User: Which surface of the target, a bacterial HIT family protein, does this nanobody cover?

Target sequence: MNCIFCNIDEKRIIAENDGAFAFYDGFPVSQGHILVIPKKHFSNYFEADQQTKDELWKLIDECKEIVDKKLNPDGYNIGINCGEAAGQTVMHLHIHLIPRYKGDIENPRGGVRGVIPDKRIY

Starting nanobody: QVQLVESGGSLVQPGGSLRLSCAASGRTSSIKAMGWFRQAPGKEREFVAAILLRFGTTNYADSAKGRFTLSRDNTKNTVYLQMNSLKPDDTAVYYCAASKWLIGVDEEILYHYWGQGTQVTVSS

Modelled complex:
Amino acid sequence: MNCIFCNIDEKRIIAENDGAFAFYDGFPVSQGHILVIPKKHFSNYFEADQQTKDELWKLIDECKEIVDKKLNPDGYNIGINCGEAAGQTVMHLHIHLIPRYKGDIENPRGGVRGVIPDKRIY
Amino acid sequence: QVQLVESGGSLVQPGGSLRLSCAASGRTSSIKAMGWFRQAPGKEREFVAAILLRFGTTNYADSAKGRFTLSRDNTKNTVYLQMNSLKPDDTAVYYCAASKWLIGVDEEILYHYWGQGTQVTVSS
């Protein structure tokens, strides 16, 4: 099995700590879209031990600081696809940090509810 | 929690050479990049050169390419800027800076720690 996140090109890494790497998404949905991944290979957020979760979220906070300084977005969505039914295609845990900008869509109401498009607005 | 101390600034003649050093102390394990910026009188501070400490990768401003060489001493947390073929336009206060991040080494706003600066004057 070939995991594209297990041997990430070191030139792509924008930030790291003891347990995690961060890099820009290769297919960004917004300017500054970052992935934060554990250094160890596993697919499911709910399999992660607490130390790994702590390292992931610390690095998310650092990445927000980077994006704030570079791009000054108006908001963020954070998300994790856990399992094929939720759209996971790379079976190495990755947390999406997605910067948002006023006007990037016409009506952003609902936010992450948009994983089911017809249910986003209520 | 990181202190940076520059040294080596001096008066030199055009065409001369000078070596700047920057020693880092404190919680240096958190530093991922070190670099040099400069500010001439009446101008904005500008990027000169930086090194990614983990990878050894160097980046240079166009004004420095071919004339300046950045290197490091791994055992002392010290970086050196060797400046050759100096011109009057290189006259500035040179600042050492350090960042906790791996990206944007030419972007001043992404640096966390700054030295006090060392004066370089190129004049006949």
């Amino acid at each position: 099995m070939n995991c594209i996140f297990c041997n990430i090109d070191e030139k792509r890494i924008i930030a790291e700590n003891d347990g995690a790497f961060a890099f820009y998404d290769g297919f960004p949905v917004s300017q500054g879209h970052i992935l934060v991944i554990p250094k160890k290979h596993f697919s499911n957020y709910f399999e992660a031990d607490q130390q790994t979760k702590d390292e992931l979220w610390k690095l998310i906070d650092e990445c927000k600081e980077i994006v704030d300084k570079k791009l000054n977005p108006d908001g963020y969505n954070i998300g994790i696809n856990c399992g094929e039914a939720a759209g996971q295609t790379v079976m190495h845990l990755h947390i999406h940090l997605i910067p948002r900008y006023k006007g990037d869509i016409e009506n952003p109401r609902g936010g992450v509810r948009g994983v089911i498009p017809d249910k986003r607005i209520y | 929690q990181v202190q940076l101390v520059e040294s080596g600034g001096s008066l030199v003649q055009p065409g001369g050479s000078l070596r700047l050093s920057c020693a880092a102390s404190g919680r240096t394990s958190s530093i991922k990049a070190m670099g040099w910026f400069r500010q001439a009188p009446g101008k904005e501070r500008e990027f000169v050169a930086a090194i990614l400490l983990r990878f050894g990768t160097t980046n240079y401003a166009d004004s420095a390419k071919g004339r300046f060489t950045l290197s490091r001493d791994n055992t002392k947390n010290t970086v050196y800027l060797q400046m050759n073929s100096l011109k009057p336009d290189d006259t500035a206060v040179y600042y050492c800076a350090a960042s906790k991040w791996l990206i944007g080494v030419d972007e001043e706003i992404l640096y966390h720690y700054w030295g006090q600066g060392t004066q370089v004057t190129v004049s006949s």

Expert: It covers the target's strand residues Ile14, Ala15, Glu16 and Tyr24, nearby Glu10 and Ile13, and a helical face from Glu62 to Lys70. The nanobody meets them with Arg54 and Phe55 in CDR2 and with its CDR3 loop, numbered sequentially along the chain. All structures and effects here come from computer prediction, not measurement.

User: Predict how R54H+L102T affects complex formation.

Expert: It is predicted to be strongly disfavoured. In the starting design, the incumbent for now, Arg54 forms salt bridges with target Glu10 and Glu16, while CDR3's Leu102 lies along target Ile13 to Ala15. The mutant has no reliable placement. Lost charge or lost hydrophobic surface could be responsible.

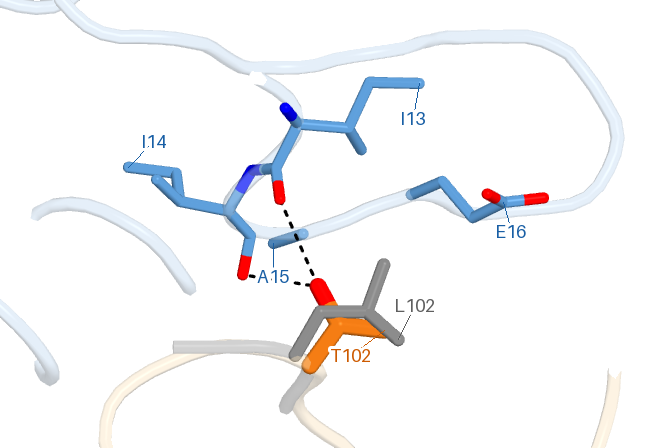
L102T beside target Ile13 to Glu16, with the old side chain gray, the new one orange and target residues blue. Only one of the repeated predictions is pictured each time, with dashes for its possible hydrogen bonds; the text goes by what most predictions agree on, which may be fewer bonds.

User: Would R54G+L110Y hurt how the nanobody sticks?

Expert: Yes, it's predicted to hurt badly. Glycine removes Arg54's charged side chain, and tyrosine enlarges a CDR3 residue resting on target Lys69 and Lys70. No dependable complex emerges, so their effects can't be separated.

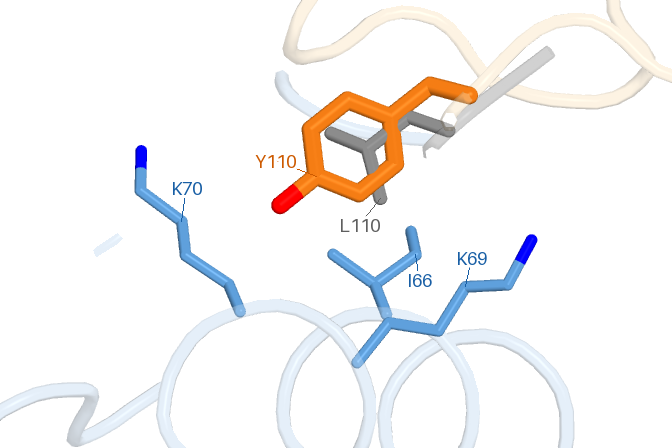
L110Y with target Ile66, Lys69 and Lys70.

User: Does I103Y compromise binding relative to the incumbent?

Expert: Yes, severely, by prediction. CDR3's Ile103 nestles among target Ile14, Tyr24 and Ile66. With tyrosine the binding mode becomes uncertain, perhaps because the ring is too large for that space.

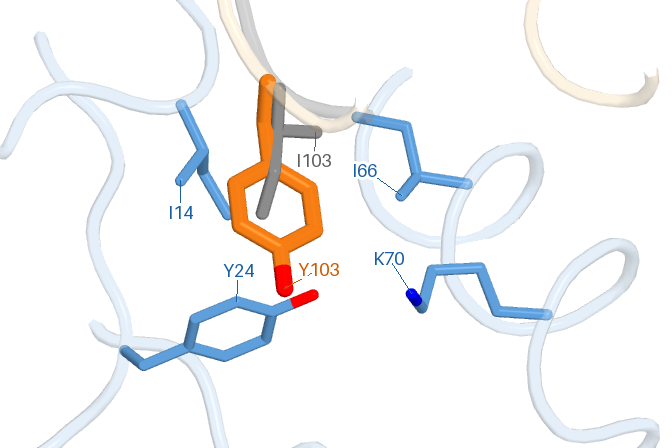
I103Y with target Ile14, Tyr24, Ile66 and Lys70.

User: Should I103D bind worse than the incumbent?

Expert: No, it is expected to bind better, and it becomes the incumbent. Aspartate gives up target Ile66 but still touches Ile14 and Tyr24. It adds a hydrogen bond to Tyr24, a salt bridge with Lys70 and a backbone hydrogen bond with Ile14. A short carboxylate apparently suits the polar groups bordering this greasy patch.

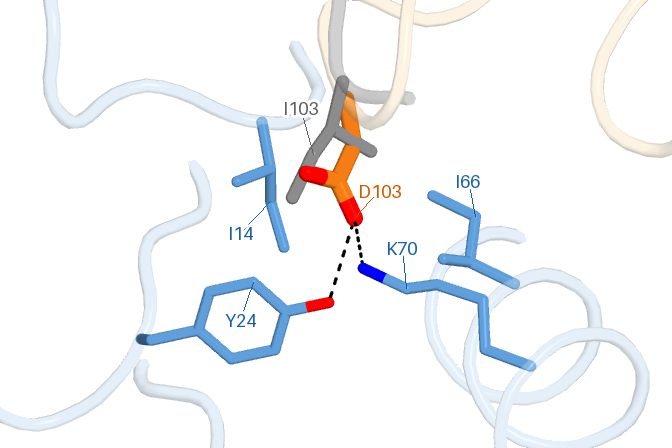
I103D with target Ile14, Tyr24, Ile66 and Lys70.

User: What does L102W do to complex formation?

Expert: The prediction turns sharply against it. Tryptophan keeps leucine's contacts with target Ile13 and Ile14 and adds Ala15. However, nanobody Asp103 loses its backbone bond to Ile14, and Arg54 no longer lies against target Glu16. The double ring may displace its neighbours, though the contacts hardly explain so large a drop.

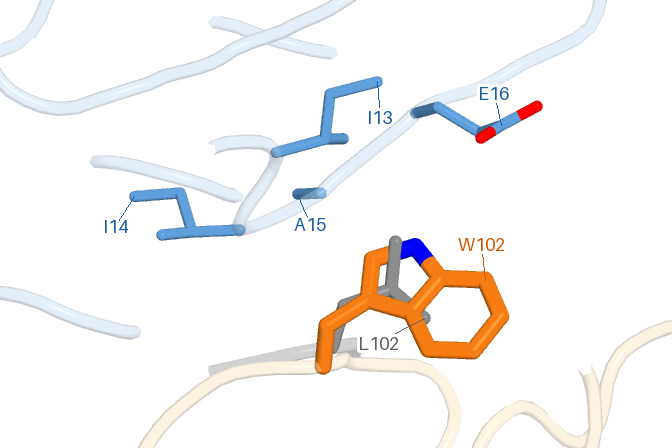
L102W with target Ile13 to Glu16.

User: Would K100R+L102Y hurt binding?

Expert: No, it's predicted to help, and both changes carry forward. In CDR3, Lys100 has no consistent partner, whereas Arg100 forms salt bridges with target Glu62 and Glu65. Tyr102 keeps the backbone bond to target Ile14, spans Ile13 to Glu16 and hydrogen-bonds to Glu16. Nanobody Ile109 also gains contact with target Lys69. Either change could account for the gain.

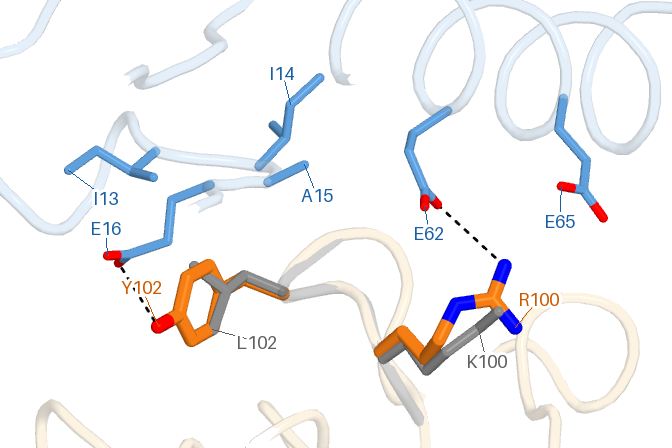
L102Y and K100R with target Ile13 to Glu16, Glu62 and Glu65.

User: Does D103F compromise binding?

Expert: Yes, the predicted loss is large, and no convincing arrangement is found. Phenylalanine cannot replace aspartate's bonds to target Tyr24 and Lys70. As with tyrosine here, an aromatic ring seems not to fit.

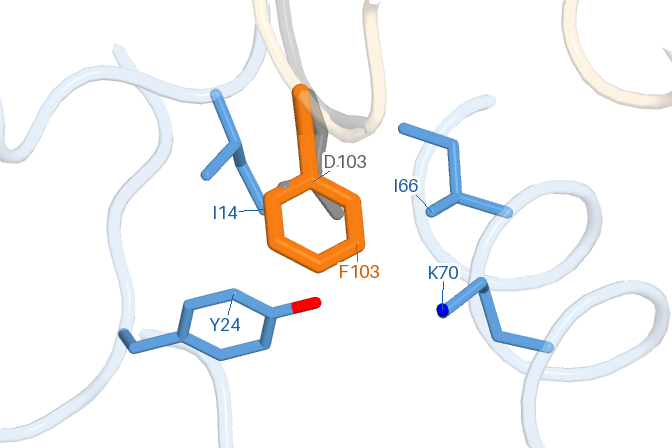
D103F with target Ile14, Tyr24, Ile66 and Lys70.

User: Should Y102R+D103K bind worse than the incumbent?

Expert: Yes, far worse, according to a prediction that cannot place the nanobody with confidence. The pair removes the ring lying along the target's strand and swaps the acid that pairs with target Lys70 for a positive charge. Repulsion is plausible, but neither change is isolated.

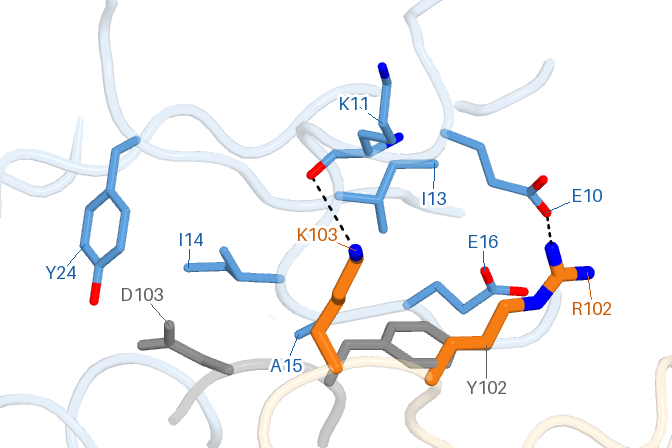
Y102R and D103K with target Glu10, Lys11, Ile13 to Glu16 and Tyr24.

User: Predict the effect of W101Y on complex formation.

Expert: It is predicted to be disfavoured. CDR3's Trp101 hydrogen-bonds to target Glu62 and leans on Glu65 and Ile66. Tyrosine touches all three but bonds to Glu65 instead. Nanobody Ile109 gains a backbone hydrogen bond to target Lys69, yet two salt bridges disappear: Arg100 to target Glu62, and Glu107 to target Lys70. Tryptophan may seat the loop better against the helix.

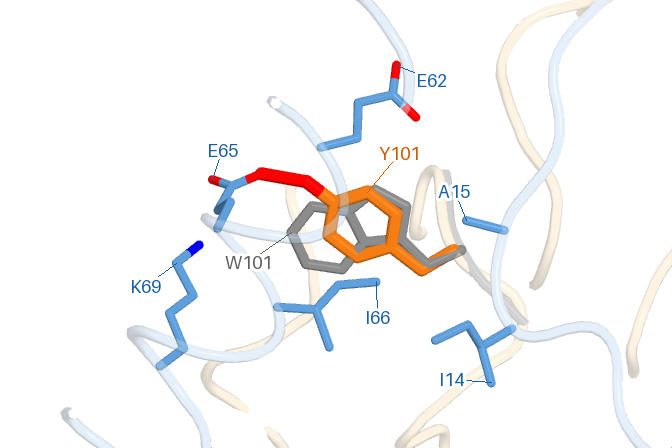
W101Y with target Ile14, Ala15, Glu62, Glu65, Ile66 and Lys69.

User: Would F55W hurt how it sticks?

Expert: No, the prediction shows no real effect, so the incumbent keeps Phe55. Phenylalanine rests against target Glu10. Tryptophan does too, adding a hydrogen bond to it and a contact with Ile13, but these bring no evident benefit.

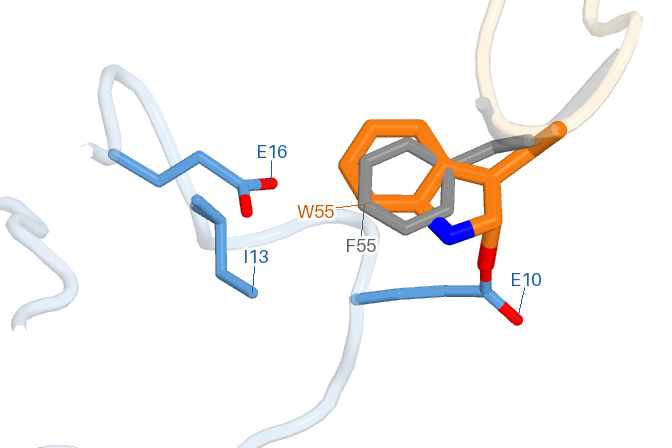
F55W with target Glu10, Ile13 and Glu16.

User: Does Y102R+I109T compromise binding?

Expert: Yes, it's predicted to weaken it. Arg102 forms a salt bridge with target Glu16 and keeps the Ile14 backbone bond, but covers less of the strand than tyrosine. Nanobody Arg54 switches its salt bridge from Glu16 to Glu10, and Arg100 loses target Glu65. In CDR3, Thr109 trades isoleucine's side-chain contact with target Lys69 for a backbone hydrogen bond. The new bonds apparently don't repay the losses.

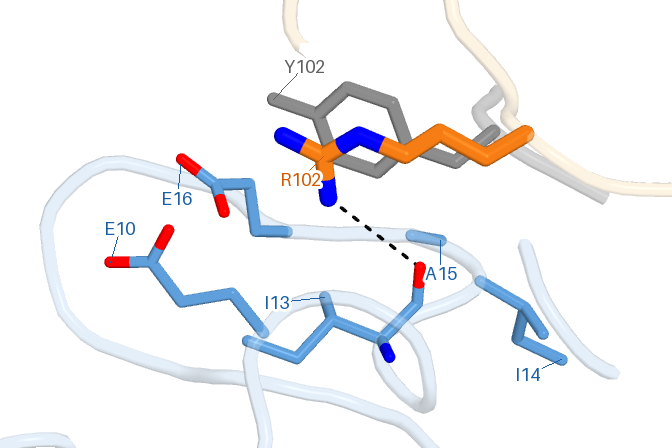
Y102R with target Glu10 and Ile13 to Glu16.

User: Should Y102L+L110M bind worse than the incumbent?

Expert: Yes, it is expected to. Returning to Leu102 forfeits target Ala15 and Glu16, hydrogen bond included. Met110 touches target Ile66 and Lys70 where leucine touches Lys69 and Lys70, and nanobody Glu107 loses its salt bridge. This fits a useful role for Tyr102, though methionine may share the blame.

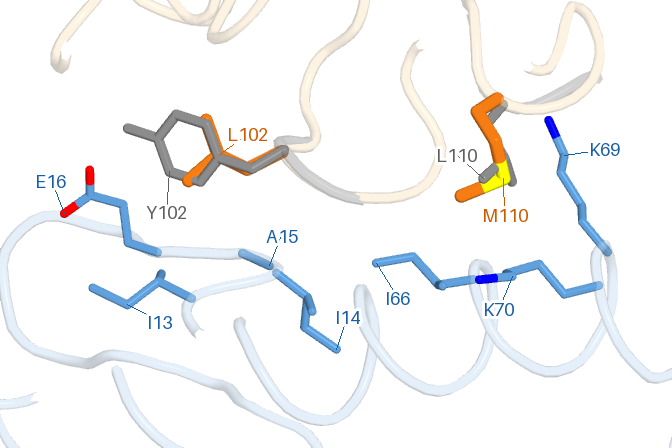
Y102L and L110M with target Ile13 to Glu16, Ile66, Lys69 and Lys70.

User: How does complex formation fare with R54L+F55T?

Expert: It is predicted to suffer greatly. Leu54 only grazes target Glu10 and Glu16, losing arginine's salt bridge to Glu16, while Thr55 still touches Glu10. Removing the positive charge near target Lys39 evidently doesn't compensate. All three mutants lacking Arg54 fare much worse, which suggests it matters, although each carries a second change.

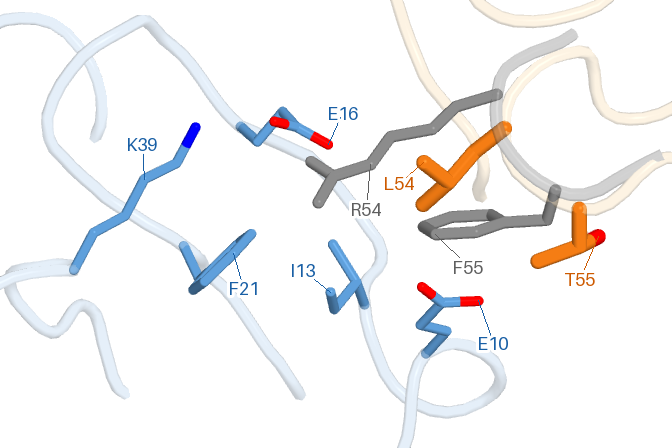
R54L and F55T with target Glu10, Ile13, Glu16, Phe21 and Lys39.

User: Would D103I+I109E hurt binding?

Expert: Yes, it's predicted to hurt. Ile103 regains target Ile66 but loses the bonds to Ile14, Tyr24 and Lys70, consistent with aspartate's earlier advantage. Glu109 scarcely reaches target Lys69, so the opposite charges form no salt bridge to replace isoleucine's contact.

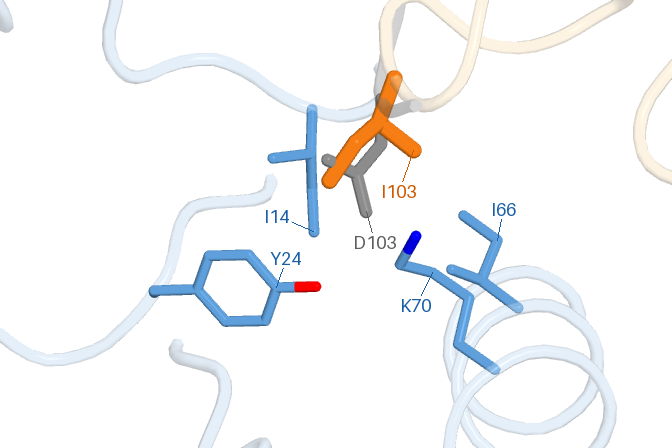
D103I with target Ile14, Tyr24, Ile66 and Lys70.

User: Does W101F compromise binding?

Expert: Yes, the computed binding is weaker. Phenylalanine sits against target Glu62, Glu65 and Ile66 but cannot hydrogen-bond to Glu62, and a new bond from nanobody His112 to Glu65 doesn't make up the difference. Both smaller rings fall short, suggesting that tryptophan's size, its ring NH or both are useful.

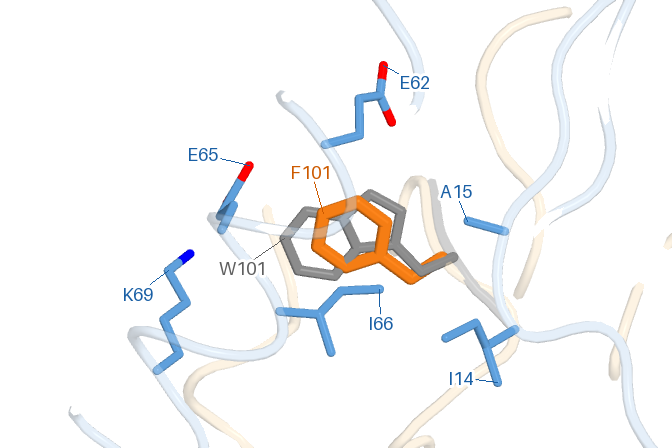
W101F with target Ile14, Ala15, Glu62, Glu65, Ile66 and Lys69.

User: Which design is best overall?

Expert: The one carrying K100R+L102Y+I103D, which has a confidently modelled interface and is predicted to bind far better than the start.

Final nanobody: QVQLVESGGSLVQPGGSLRLSCAASGRTSSIKAMGWFRQAPGKEREFVAAILLRFGTTNYADSAKGRFTLSRDNTKNTVYLQMNSLKPDDTAVYYCAASRWYDGVDEEILYHYWGQGTQVTVSS

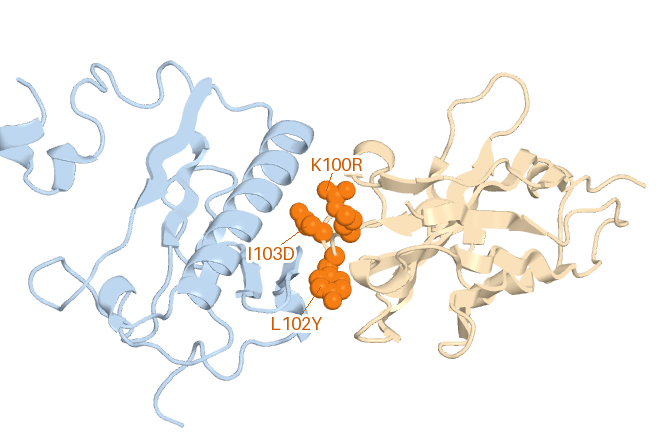
The whole final complex, with the target pale blue, the nanobody pale orange and side chains that differ from the start as orange spheres.

User: What does this target want from a binder?

Expert: The predictions favour a CDR3 that joins strand to helix, with the backbones of positions 102 and 103 hydrogen-bonded to target Ile14. They prefer a short acid at 103 for target Tyr24 and Lys70, and tryptophan at 101 against target Glu62, Glu65 and Ile66. Tyrosine at 102, reaching target Glu16, and arginine at 100, facing the helix's glutamates, are favoured as a pair.

Around that core, the best design keeps Arg54 on target Glu16, and Glu107, Ile109 and Leu110 against target Lys69 and Lys70, though none is tested alone. Position 55 accepts phenylalanine or tryptophan. The predictions argue against aromatic rings at 103, tryptophan at 102, smaller rings at 101 and, less certainly, a positive charge at 103 or the loss of Arg54.